# Substitutions in a minibinder modelled against a putative Brucella hemocin immunity protein

Target, a putative hemocin immunity protein from Brucella: MEANGKIGPHQGIELKLMLEGKKPLAKFAADNGITAEQLGDADFAPYVKSGRIKQFTVQKFDGFVEWRIYCLPGEEWRAKLCVLMLEKGDDPYFRNLFDENDLHRIDGALLGYEKSDVEFFIETITKRRMQLTGQSI

Starting design, a 71-residue minibinder: RRLIRRLDRYFDEIDFNEILEAEYEEVDDDEDDNIRTRYYRVRYRGRLYQLIIVRYGGFFILEFYLREIEE

Structure prediction before any mutation:
Amino acid sequence: MEANGKIGPHQGIELKLMLEGKKPLAKFAADNGITAEQLGDADFAPYVKSGRIKQFTVQKFDGFVEWRIYCLPGEEWRAKLCVLMLEKGDDPYFRNLFDENDLHRIDGALLGYEKSDVEFFIETITKRRMQLTGQSI
Amino acid sequence: RRLIRRLDRYFDEIDFNEILEAEYEEVDDDEDDNIRTRYYRVRYRGRLYQLIIVRYGGFFILEFYLREIEE
């Protein structure tokens, strides 16, 4: 249970946890309005260059969004599954098999989050979506 | 008025790529509890819209909401 009201307890420390061997995978979604420093993955570059961390990318919306996925060596299967899920995320047949929360739970497991953190994430985004849609006029 | 939610997996009834190619003006940028919400004003096909981009940190989900607004 998260008492301070924040989702994503690894946010801001993903690289540190990965270098310590405590997190197998991180992902970041860049859009045209955010820098790598604001997104939080700027410091991954030297580790990708050295091979200590592997990088995968997925482009969405004609390049408006770039997903950057980082994994430890030996954890590439996790990254490949993330890529598949991102690429198939618009396919109606795929979405008939997996609802959105199924995918969030898979994502959480791939990213190394505890199940309670994943459930808190799901609850939080559900509430925030209701605030945005339920109060729209 | 319609709010269109676009997750990276599904989109309702508008070609979202056409909206994303429009000219934007950022009017607000807010962050609370690892959730960052950016608000844009967008002119598209002679109408004015608010585009809302929500980033849910940790899992880094992006959501897009679009609603028609008055000038």

The site offered an aromatic patch at target Phe61 and Phe64, a strand surface around Ala29 and Val65 with acidic Asp31 nearby, and a helical face bearing Phe121, Ile125, Arg128 and Arg129. The starting binder met it with a helix, several strands and their connecting loops. All structures and changes in binding described here came from computation, not measurement.

## 1. F60G/E63D

Binder loop residue Phe60 packed against target Gln11, Lys27, Phe28 and Leu39. On the following strand, Glu63 formed a salt bridge with target Arg129 but lay near Glu100, a like charge.

Predicted affinity went up, and this mutant became the running best. The Gly60 backbone hydrogen-bonded to target Trp67, while Asp63 kept the salt bridge without approaching Glu100. A better-seated loop, reduced repulsion or both may have helped.

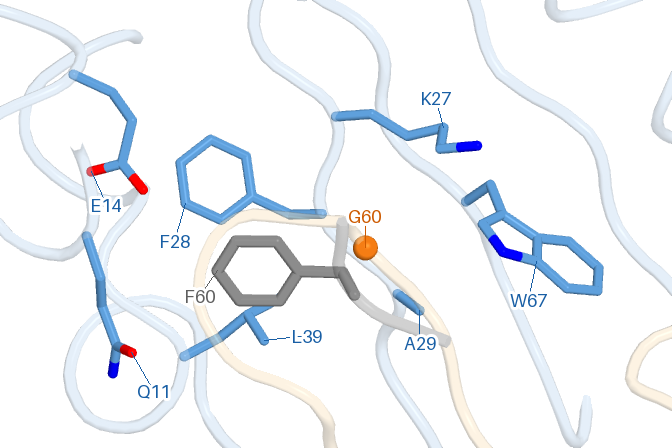
F60G near target Lys27, Phe28 and Trp67, with the old side chain gray, the new residue orange and target residues blue. Here and below, any dashes link polar atoms that lie close in one sampled model; some don't hold up in repeat predictions, and the text doesn't count them.

## 2. E31L/L62Q

Binder strand residue Glu31 had no persistent target contact, whereas Leu62, on the last strand, lay against target Ala29, Asp31 and Val65.

With E31L/L62Q, affinity was expected to decrease, and the running best stood. Leu31 made no steady contact either, Gln62 retained only Ala29, and the bond from Gly60 to target Trp67 disappeared. A polar amide probably suited this largely nonpolar spot poorly.

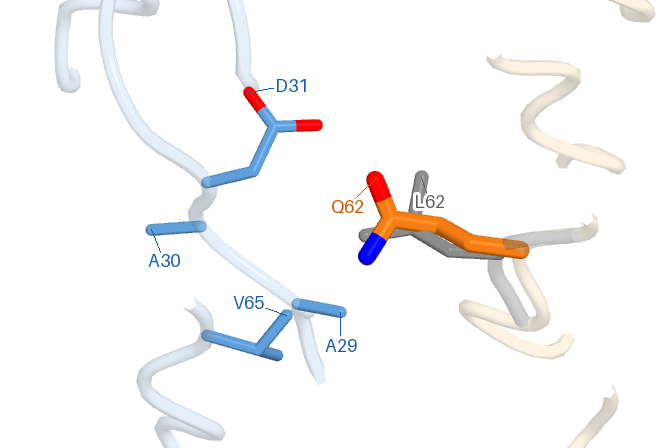
L62Q beside target Ala29, Asp31 and Val65.

## 3. F16L/L62I

Phe16, on the binder helix, touched target Phe61 and Phe64, and Leu62 rested on target Ala29, Asp31 and Val65.

In silico, affinity was on par with the running best, which was retained. Leu16 still reached Phe61, and Ile62 still met Ala29 and Asp31. These hydrophobic replacements apparently preserved enough packing.

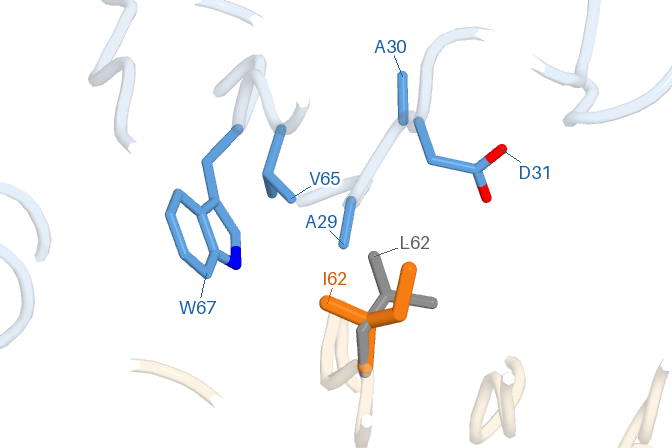
L62I beside target Ala29, Asp31 and Val65.

## 4. F11Y/D32E/N34G

Binder Phe11 had no stable contact, and Asp32 paired with target Arg128. Loop residue Asn34 touched target Lys6 and Gln11 and hydrogen-bonded to the Ile7 backbone.

Predicted affinity stayed about the same, so the mutant was not adopted. Tyr11 and Glu32 held no lasting contacts and Gly34 only grazed the target, although binder Ile53 gained packing on target Phe64. The lost polar interactions may have been worth little, as is common where water competes for them.

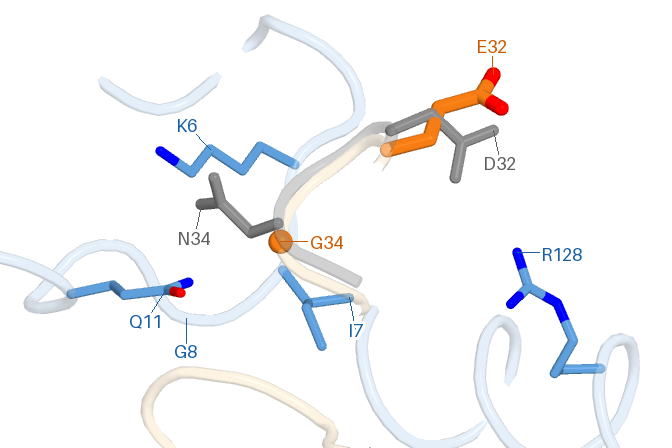
N34G and D32E near target Lys6, Ile7, Gln11 and Arg128.

## 5. N17S/E21N/Y65F

On the binder helix, Asn17 brushed target Phe61 and Asp62, and Glu21 had no steady partner. Strand residue Tyr65 packed on target Leu132 and Thr133.

These substitutions were expected to increase affinity, and all were carried forward. Ser17 settled against Phe61 and Asp62, Asn21 hydrogen-bonded to the Phe61 backbone, and Phe65 added packing on target Arg129. Small, neutral polar residues plausibly fitted this acid-bearing target loop better, though the individual contributions were not separated.

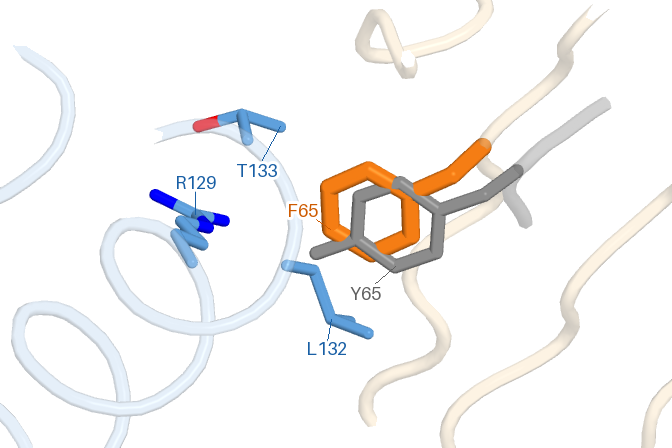
Y65F beside target Arg129, Leu132 and Thr133.

## 6. D33N/F59T

In the binder loops, Asp33 touched target Lys6, and Phe59 contacted target Gly8, Tyr113 and Phe121.

Modelled affinity matched that of the running best, which remained in place. Asn33 merely skimmed target Ile7, and Thr59 kept only Phe121. Target Arg128 lost its salt bridge to binder Asp32 but gained a hydrogen bond from Thr37. The ring at position 59 thus seemed dispensable.

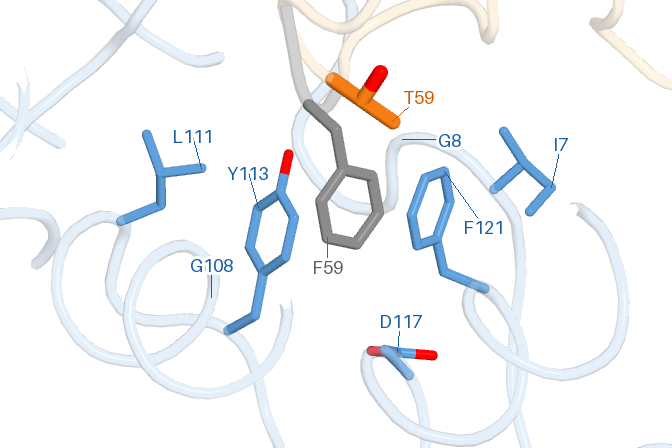
F59T near target Gly8, Tyr113 and Phe121.

## 7. R55M/F59M/L62V

Binder strand residue Arg55 formed a salt bridge with target Asp31, hydrogen-bonded to the Ala29 backbone and packed on Ile34 and Leu39. Phe59 touched target Gly8, Tyr113 and Phe121, and Leu62 touched Ala29 and Val65.

Predicted affinity went down, and the mutant was dropped. Met55 kept only Leu39, Met59 lay on Leu111, Tyr113 and Phe121, and Val62 shifted to Phe121 and Ile125. Methionine cannot reproduce arginine's polar bonds, a likely cost, although the displacement at position 62 could also have mattered.

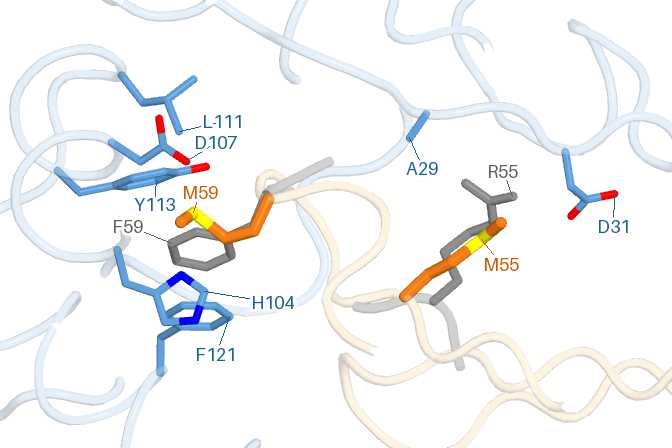
F59M and R55M near target Ala29, Asp31, Leu111, Tyr113 and Phe121.

## 8. L20V/G58N/F64S

Binder Leu20 and Phe64, from the helix and last strand, both packed on target Phe61 and Phe64. The Gly58 backbone hydrogen-bonded to target Tyr113.

For this combination, affinity was expected to decrease sharply, leaving the running best unchanged. Val20 kept its partners, and Asn58 bonded to target Gln11 and Glu14 instead. Ser64, however, had no steady contact, and binder Ser17 and Asn21 lost their hold on target Phe61. Removing a ring from the aromatic cluster probably outweighed the new hydrogen bonds.

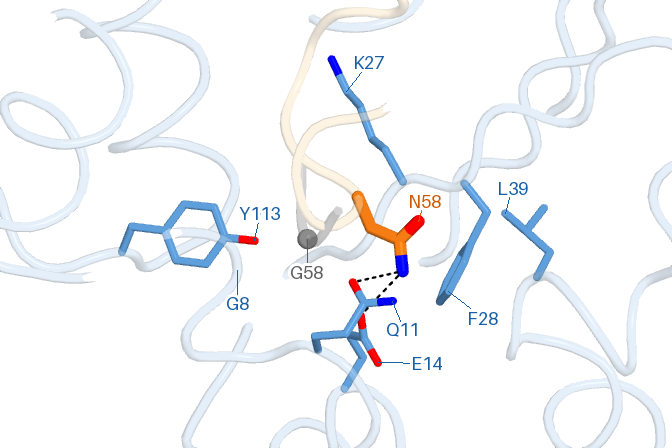
G58N near target Gln11, Glu14, Phe28 and Tyr113.

## 9. N34V/I35M/L62F

Binder Asn34 touched target Lys6 and hydrogen-bonded to Gln11 and the Ile7 backbone. Strand residue Ile35 packed on target Ile7 and Arg128, and Leu62 on Ala29 and Val65.

In silico, affinity declined far below the running best, and the mutant was discarded. Val34 packed on Ile7 without hydrogen bonds, Met35 kept only Arg128, and Phe62 retained leucine's partners. Since glycine had been tolerated at 34, lost hydrogen bonds seemed an insufficient explanation; poorer packing at 35 or crowding at 62 may have contributed.

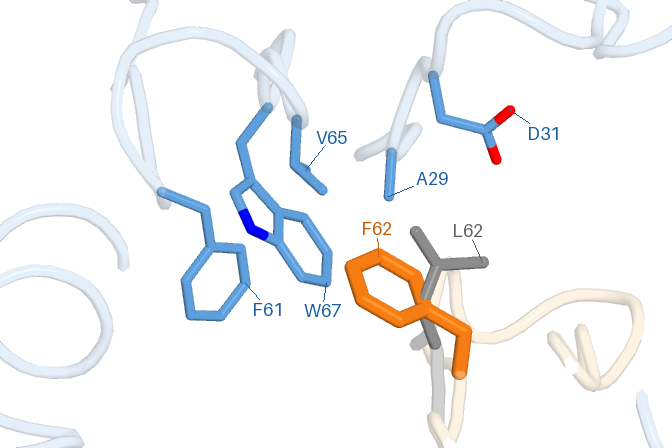
L62F beside target Ala29 and Val65.

## 10. R6Y/Y56R/L62W

Binder loop residue Arg6 paired with target Glu100 and lay against the like-charged Arg129. Strand residue Tyr56 packed on target Ile7, Phe121, Ile125 and Arg128, and Leu62 on Ala29 and Val65.

Predicted affinity fell steeply, so the running best was kept. The mutant could not be placed reliably on the target, leaving its contacts unknown. Possible causes included positive charge at 56 beside target Arg128, excess bulk at 62 and the lost Arg6 salt bridge.

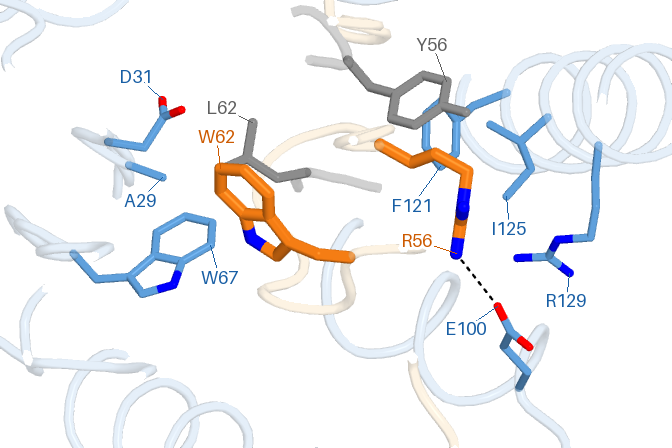
Y56R and L62W near target Ala29, Trp67, Phe121 and Ile125.

## 11. R9M/S17W/I53F

Binder Arg9 had no lasting contact, Ser17 sat against target Phe61 and Asp62, and strand residue Ile53 touched target Phe64.

With these substitutions, affinity was expected to decrease, and none was kept. Met9 remained unengaged, Trp17 touched only Phe61, and Phe53 added target Asp31. Binder Asn21 lost its hydrogen bond and Leu62 left target Ala29, suggesting that the larger rings disturbed their neighbours.

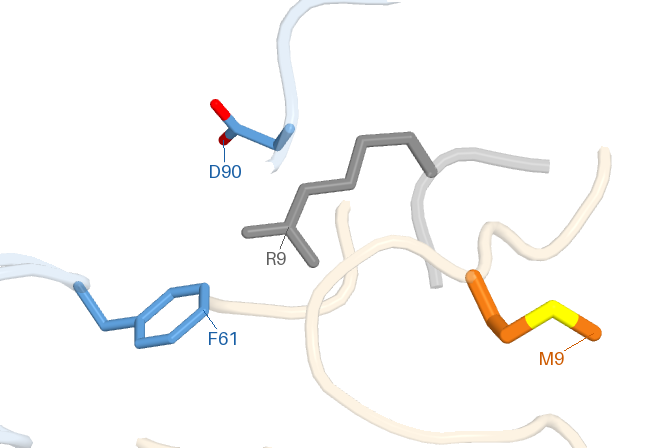
R9M, shown with target Phe61 and Asp90.

## 12. L3H/R9K/D63F

Binder Leu3 grazed target Ser136 and Ile137, Arg9 had no regular partner, and Asp63 formed a salt bridge with target Arg129.

Computed affinity was much lower than for the running best, which stood. His3 and Lys9 made no steady contacts, while Phe63 packed on target Ile125 and Arg129. Because the other positions were scarcely engaged, trading an ion pair for a bulky ring was the likeliest cause.

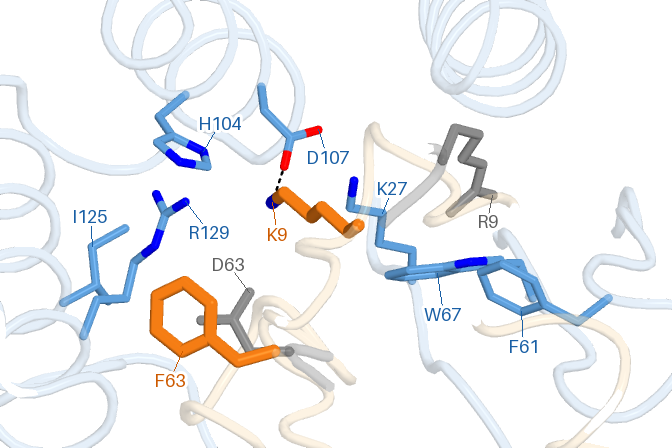
D63F and R9K, shown with target His104, Ile125 and Arg129.

## 13. R5L/I35F/Y56G

Binder Arg5 brushed target Thr133. Ile35 and Tyr56 both packed on target Ile7 and Arg128, with Tyr56 also covering Phe121 and Ile125.

Predicted affinity dropped markedly, and the mutant was set aside. Leu5 and Gly56 had no persistent contacts, and Gly60 lost its bond to target Trp67. Phe35 extended to target Thr124 and Ile125 but apparently could not replace the tyrosine; glycine may also have destabilized the strand.

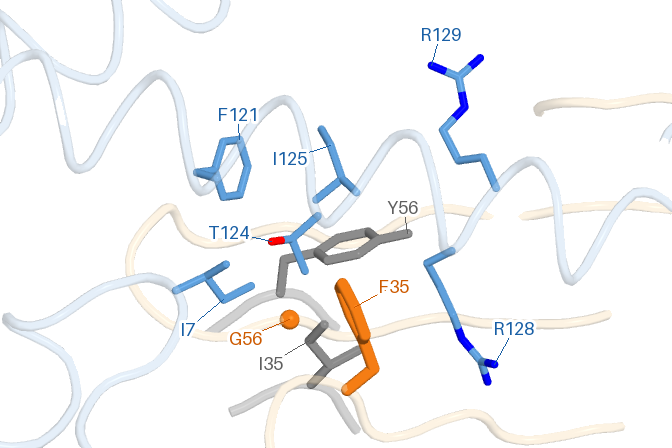
I35F and Y56G near target Ile7, Phe121, Ile125 and Arg128.

## 14. S17H/I35E

Binder Ser17 lay against target Phe61 and Asp62, and Ile35 against target Ile7 and Arg128.

Under S17H/I35E, affinity was expected to decrease, so the running best was retained. His17 only skimmed Phe61, and the Asn21 hydrogen bond vanished, as it had with Trp17. Glu35 formed a salt bridge with Arg128 but left Ile7, while binder Asp32 lost its own bridge to Arg128. The new ion pair thus appeared to replace an existing one at the expense of nonpolar packing.

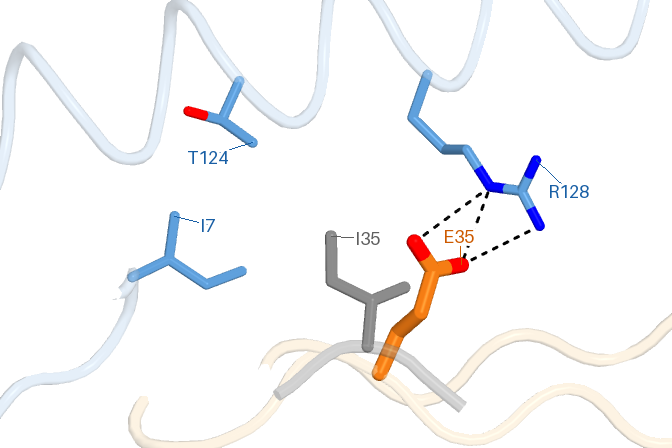
I35E beside target Ile7, Thr124 and Arg128.

## 15. D33W/N34Y/D63K

Binder Asp33 and Asn34 touched target Lys6, with Asn34 also bonding to Ile7 and Gln11. Asp63 paired with target Arg129.

In silico, affinity declined severely, and the mutant was not taken further. No dependable binding geometry emerged. Lysine at 63 would be expected to repel Arg129, and the large rings may have crowded the target's N-terminal loop.

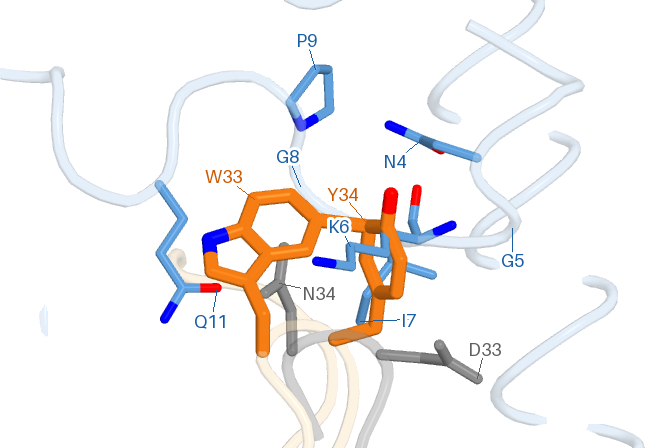
N34Y and D33W, laid onto the running best's pose, near target Lys6, Ile7 and Gln11.

## 16. Y24K/D33N/F59T

Binder loop residue Tyr24 packed on target Phe64, Asp33 on Lys6, and Phe59 on Gly8, Tyr113 and Phe121.

Predicted affinity went up, making this the running best. Lys24 only grazed Phe64, Asn33 touched target Gly5, and Thr59 kept Phe121. Binder Thr37 and Tyr39 hydrogen-bonded to target Arg128, replacing the Asp32 salt bridge. Since D33N/F59T alone had changed little in mutant 6, Y24K made the difference in this background. Its own contacts did not explain why, so the effect may have been indirect.

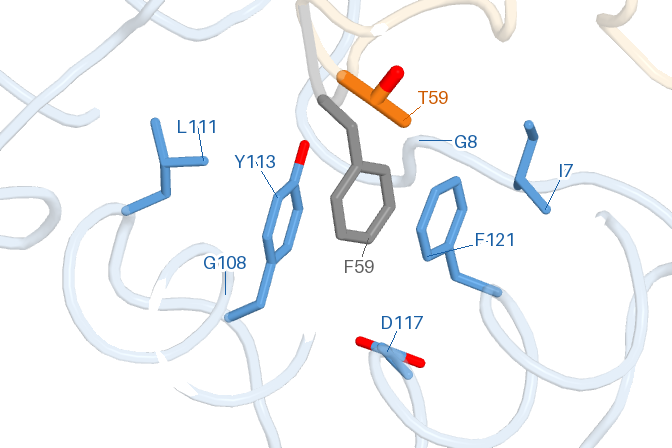
F59T near target Gly8, Tyr113 and Phe121.

## 17. R38M/R55H/F65A

Binder strand residues Arg38 and Arg55 formed salt bridges with target Asp31, and Arg55 also bonded to the Ala29 backbone and touched Ile34. Phe65 packed on target Arg129, Leu132 and Thr133.

Here affinity was expected to decrease greatly, and the running best held. Met38 touched target Gly33, His55 hydrogen-bonded to Asp31 and kept Ile34, and Ala65 reached only Leu132. Lost charge pairing and reduced cover of the target helix were both plausible causes.

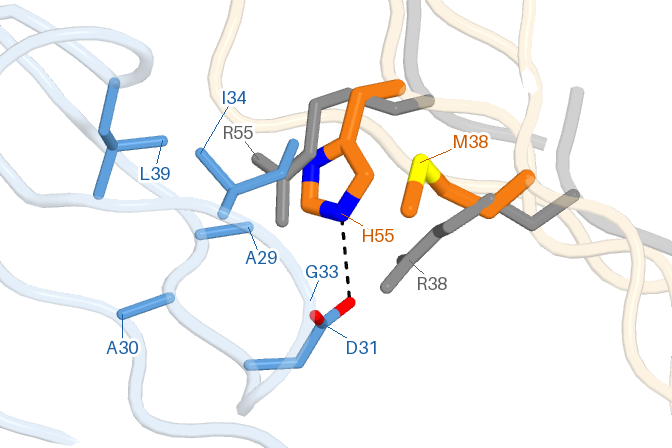
R55H and R38M near target Ala29, Asp31, Gly33 and Ile34.

## 18. N21E/N33D/G60Y

Binder Asn21 hydrogen-bonded to the target Phe61 backbone and packed on Phe64, Asn33 touched target Gly5, and the Gly60 backbone bonded to target Trp67.

Modelled affinity declined far below the running best, and the mutant was not kept. Glu21 and Asp33 scarcely reached the target. Tyr60 packed on target Lys27 and Phe121, but the Trp67 bond was lost, as were contacts of binder Tyr56 with Ile7 and Gly58 with Tyr113. A ring at 60 probably displaced the loop, consistent with mutant 1, although reverting positions 21 and 33 may also have been costly.

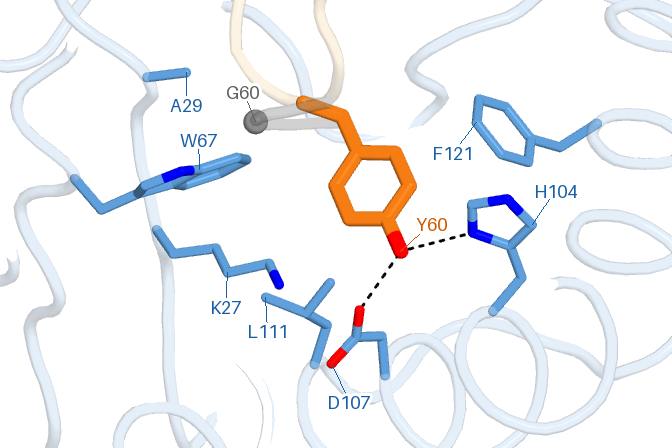
G60Y near target Lys27, Trp67 and Phe121.

## Final design and what the target favored

Mutant 16 was the best overall, carrying N17S/E21N/Y24K/D33N/F59T/F60G/E63D/Y65F. Its interface was modelled with confidence, and its predicted affinity far exceeded that of the starting design.

Final sequence: RRLIRRLDRYFDEIDFSEILNAEKEEVDDDEDNNIRTRYYRVRYRGRLYQLIIVRYGGTGILDFFLREIEE

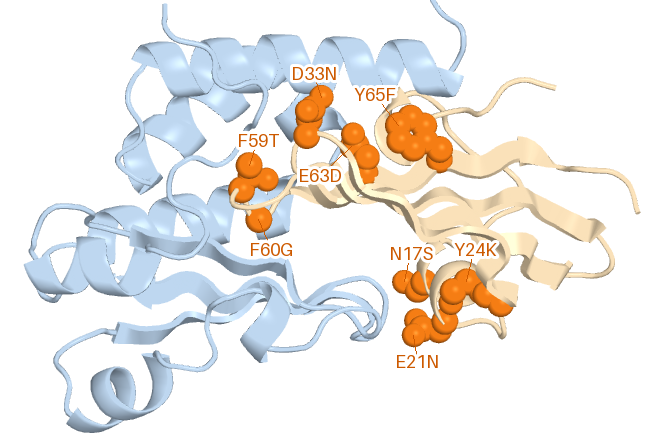
The final complex, with the target pale blue, the binder pale orange and side chains differing from the start as orange spheres.

Because substitutions were combined, preferences at single positions remained inferences. The predictions favored nonpolar packing at the core: binder Tyr56 and Ile35 against target Ile7 and the Arg128 helix, binder Phe64 and Leu20 on the Phe61/Phe64 patch, and Phe65 on Leu132. Leucine or isoleucine suited position 62, over target Ala29.

Around this core, they favored arginines at 38 and 55 facing target Asp31, aspartate at 63 facing Arg129, and hydrogen-bonding residues at 37 and 39 facing Arg128. Small residues suited the approaches to the target backbone and Trp67, with Ser17 and Asn21 beside target Phe61 and Gly60 in the loop. Lysine was preferred to tyrosine at 24, while position 59 needed no ring.

Lower predicted affinity accompanied rings at 17, 60 or 62, loss of the rings at 56, 64 or 65, replacement of Ile35 or Arg55, and removal or reversal of the negative charge at 63.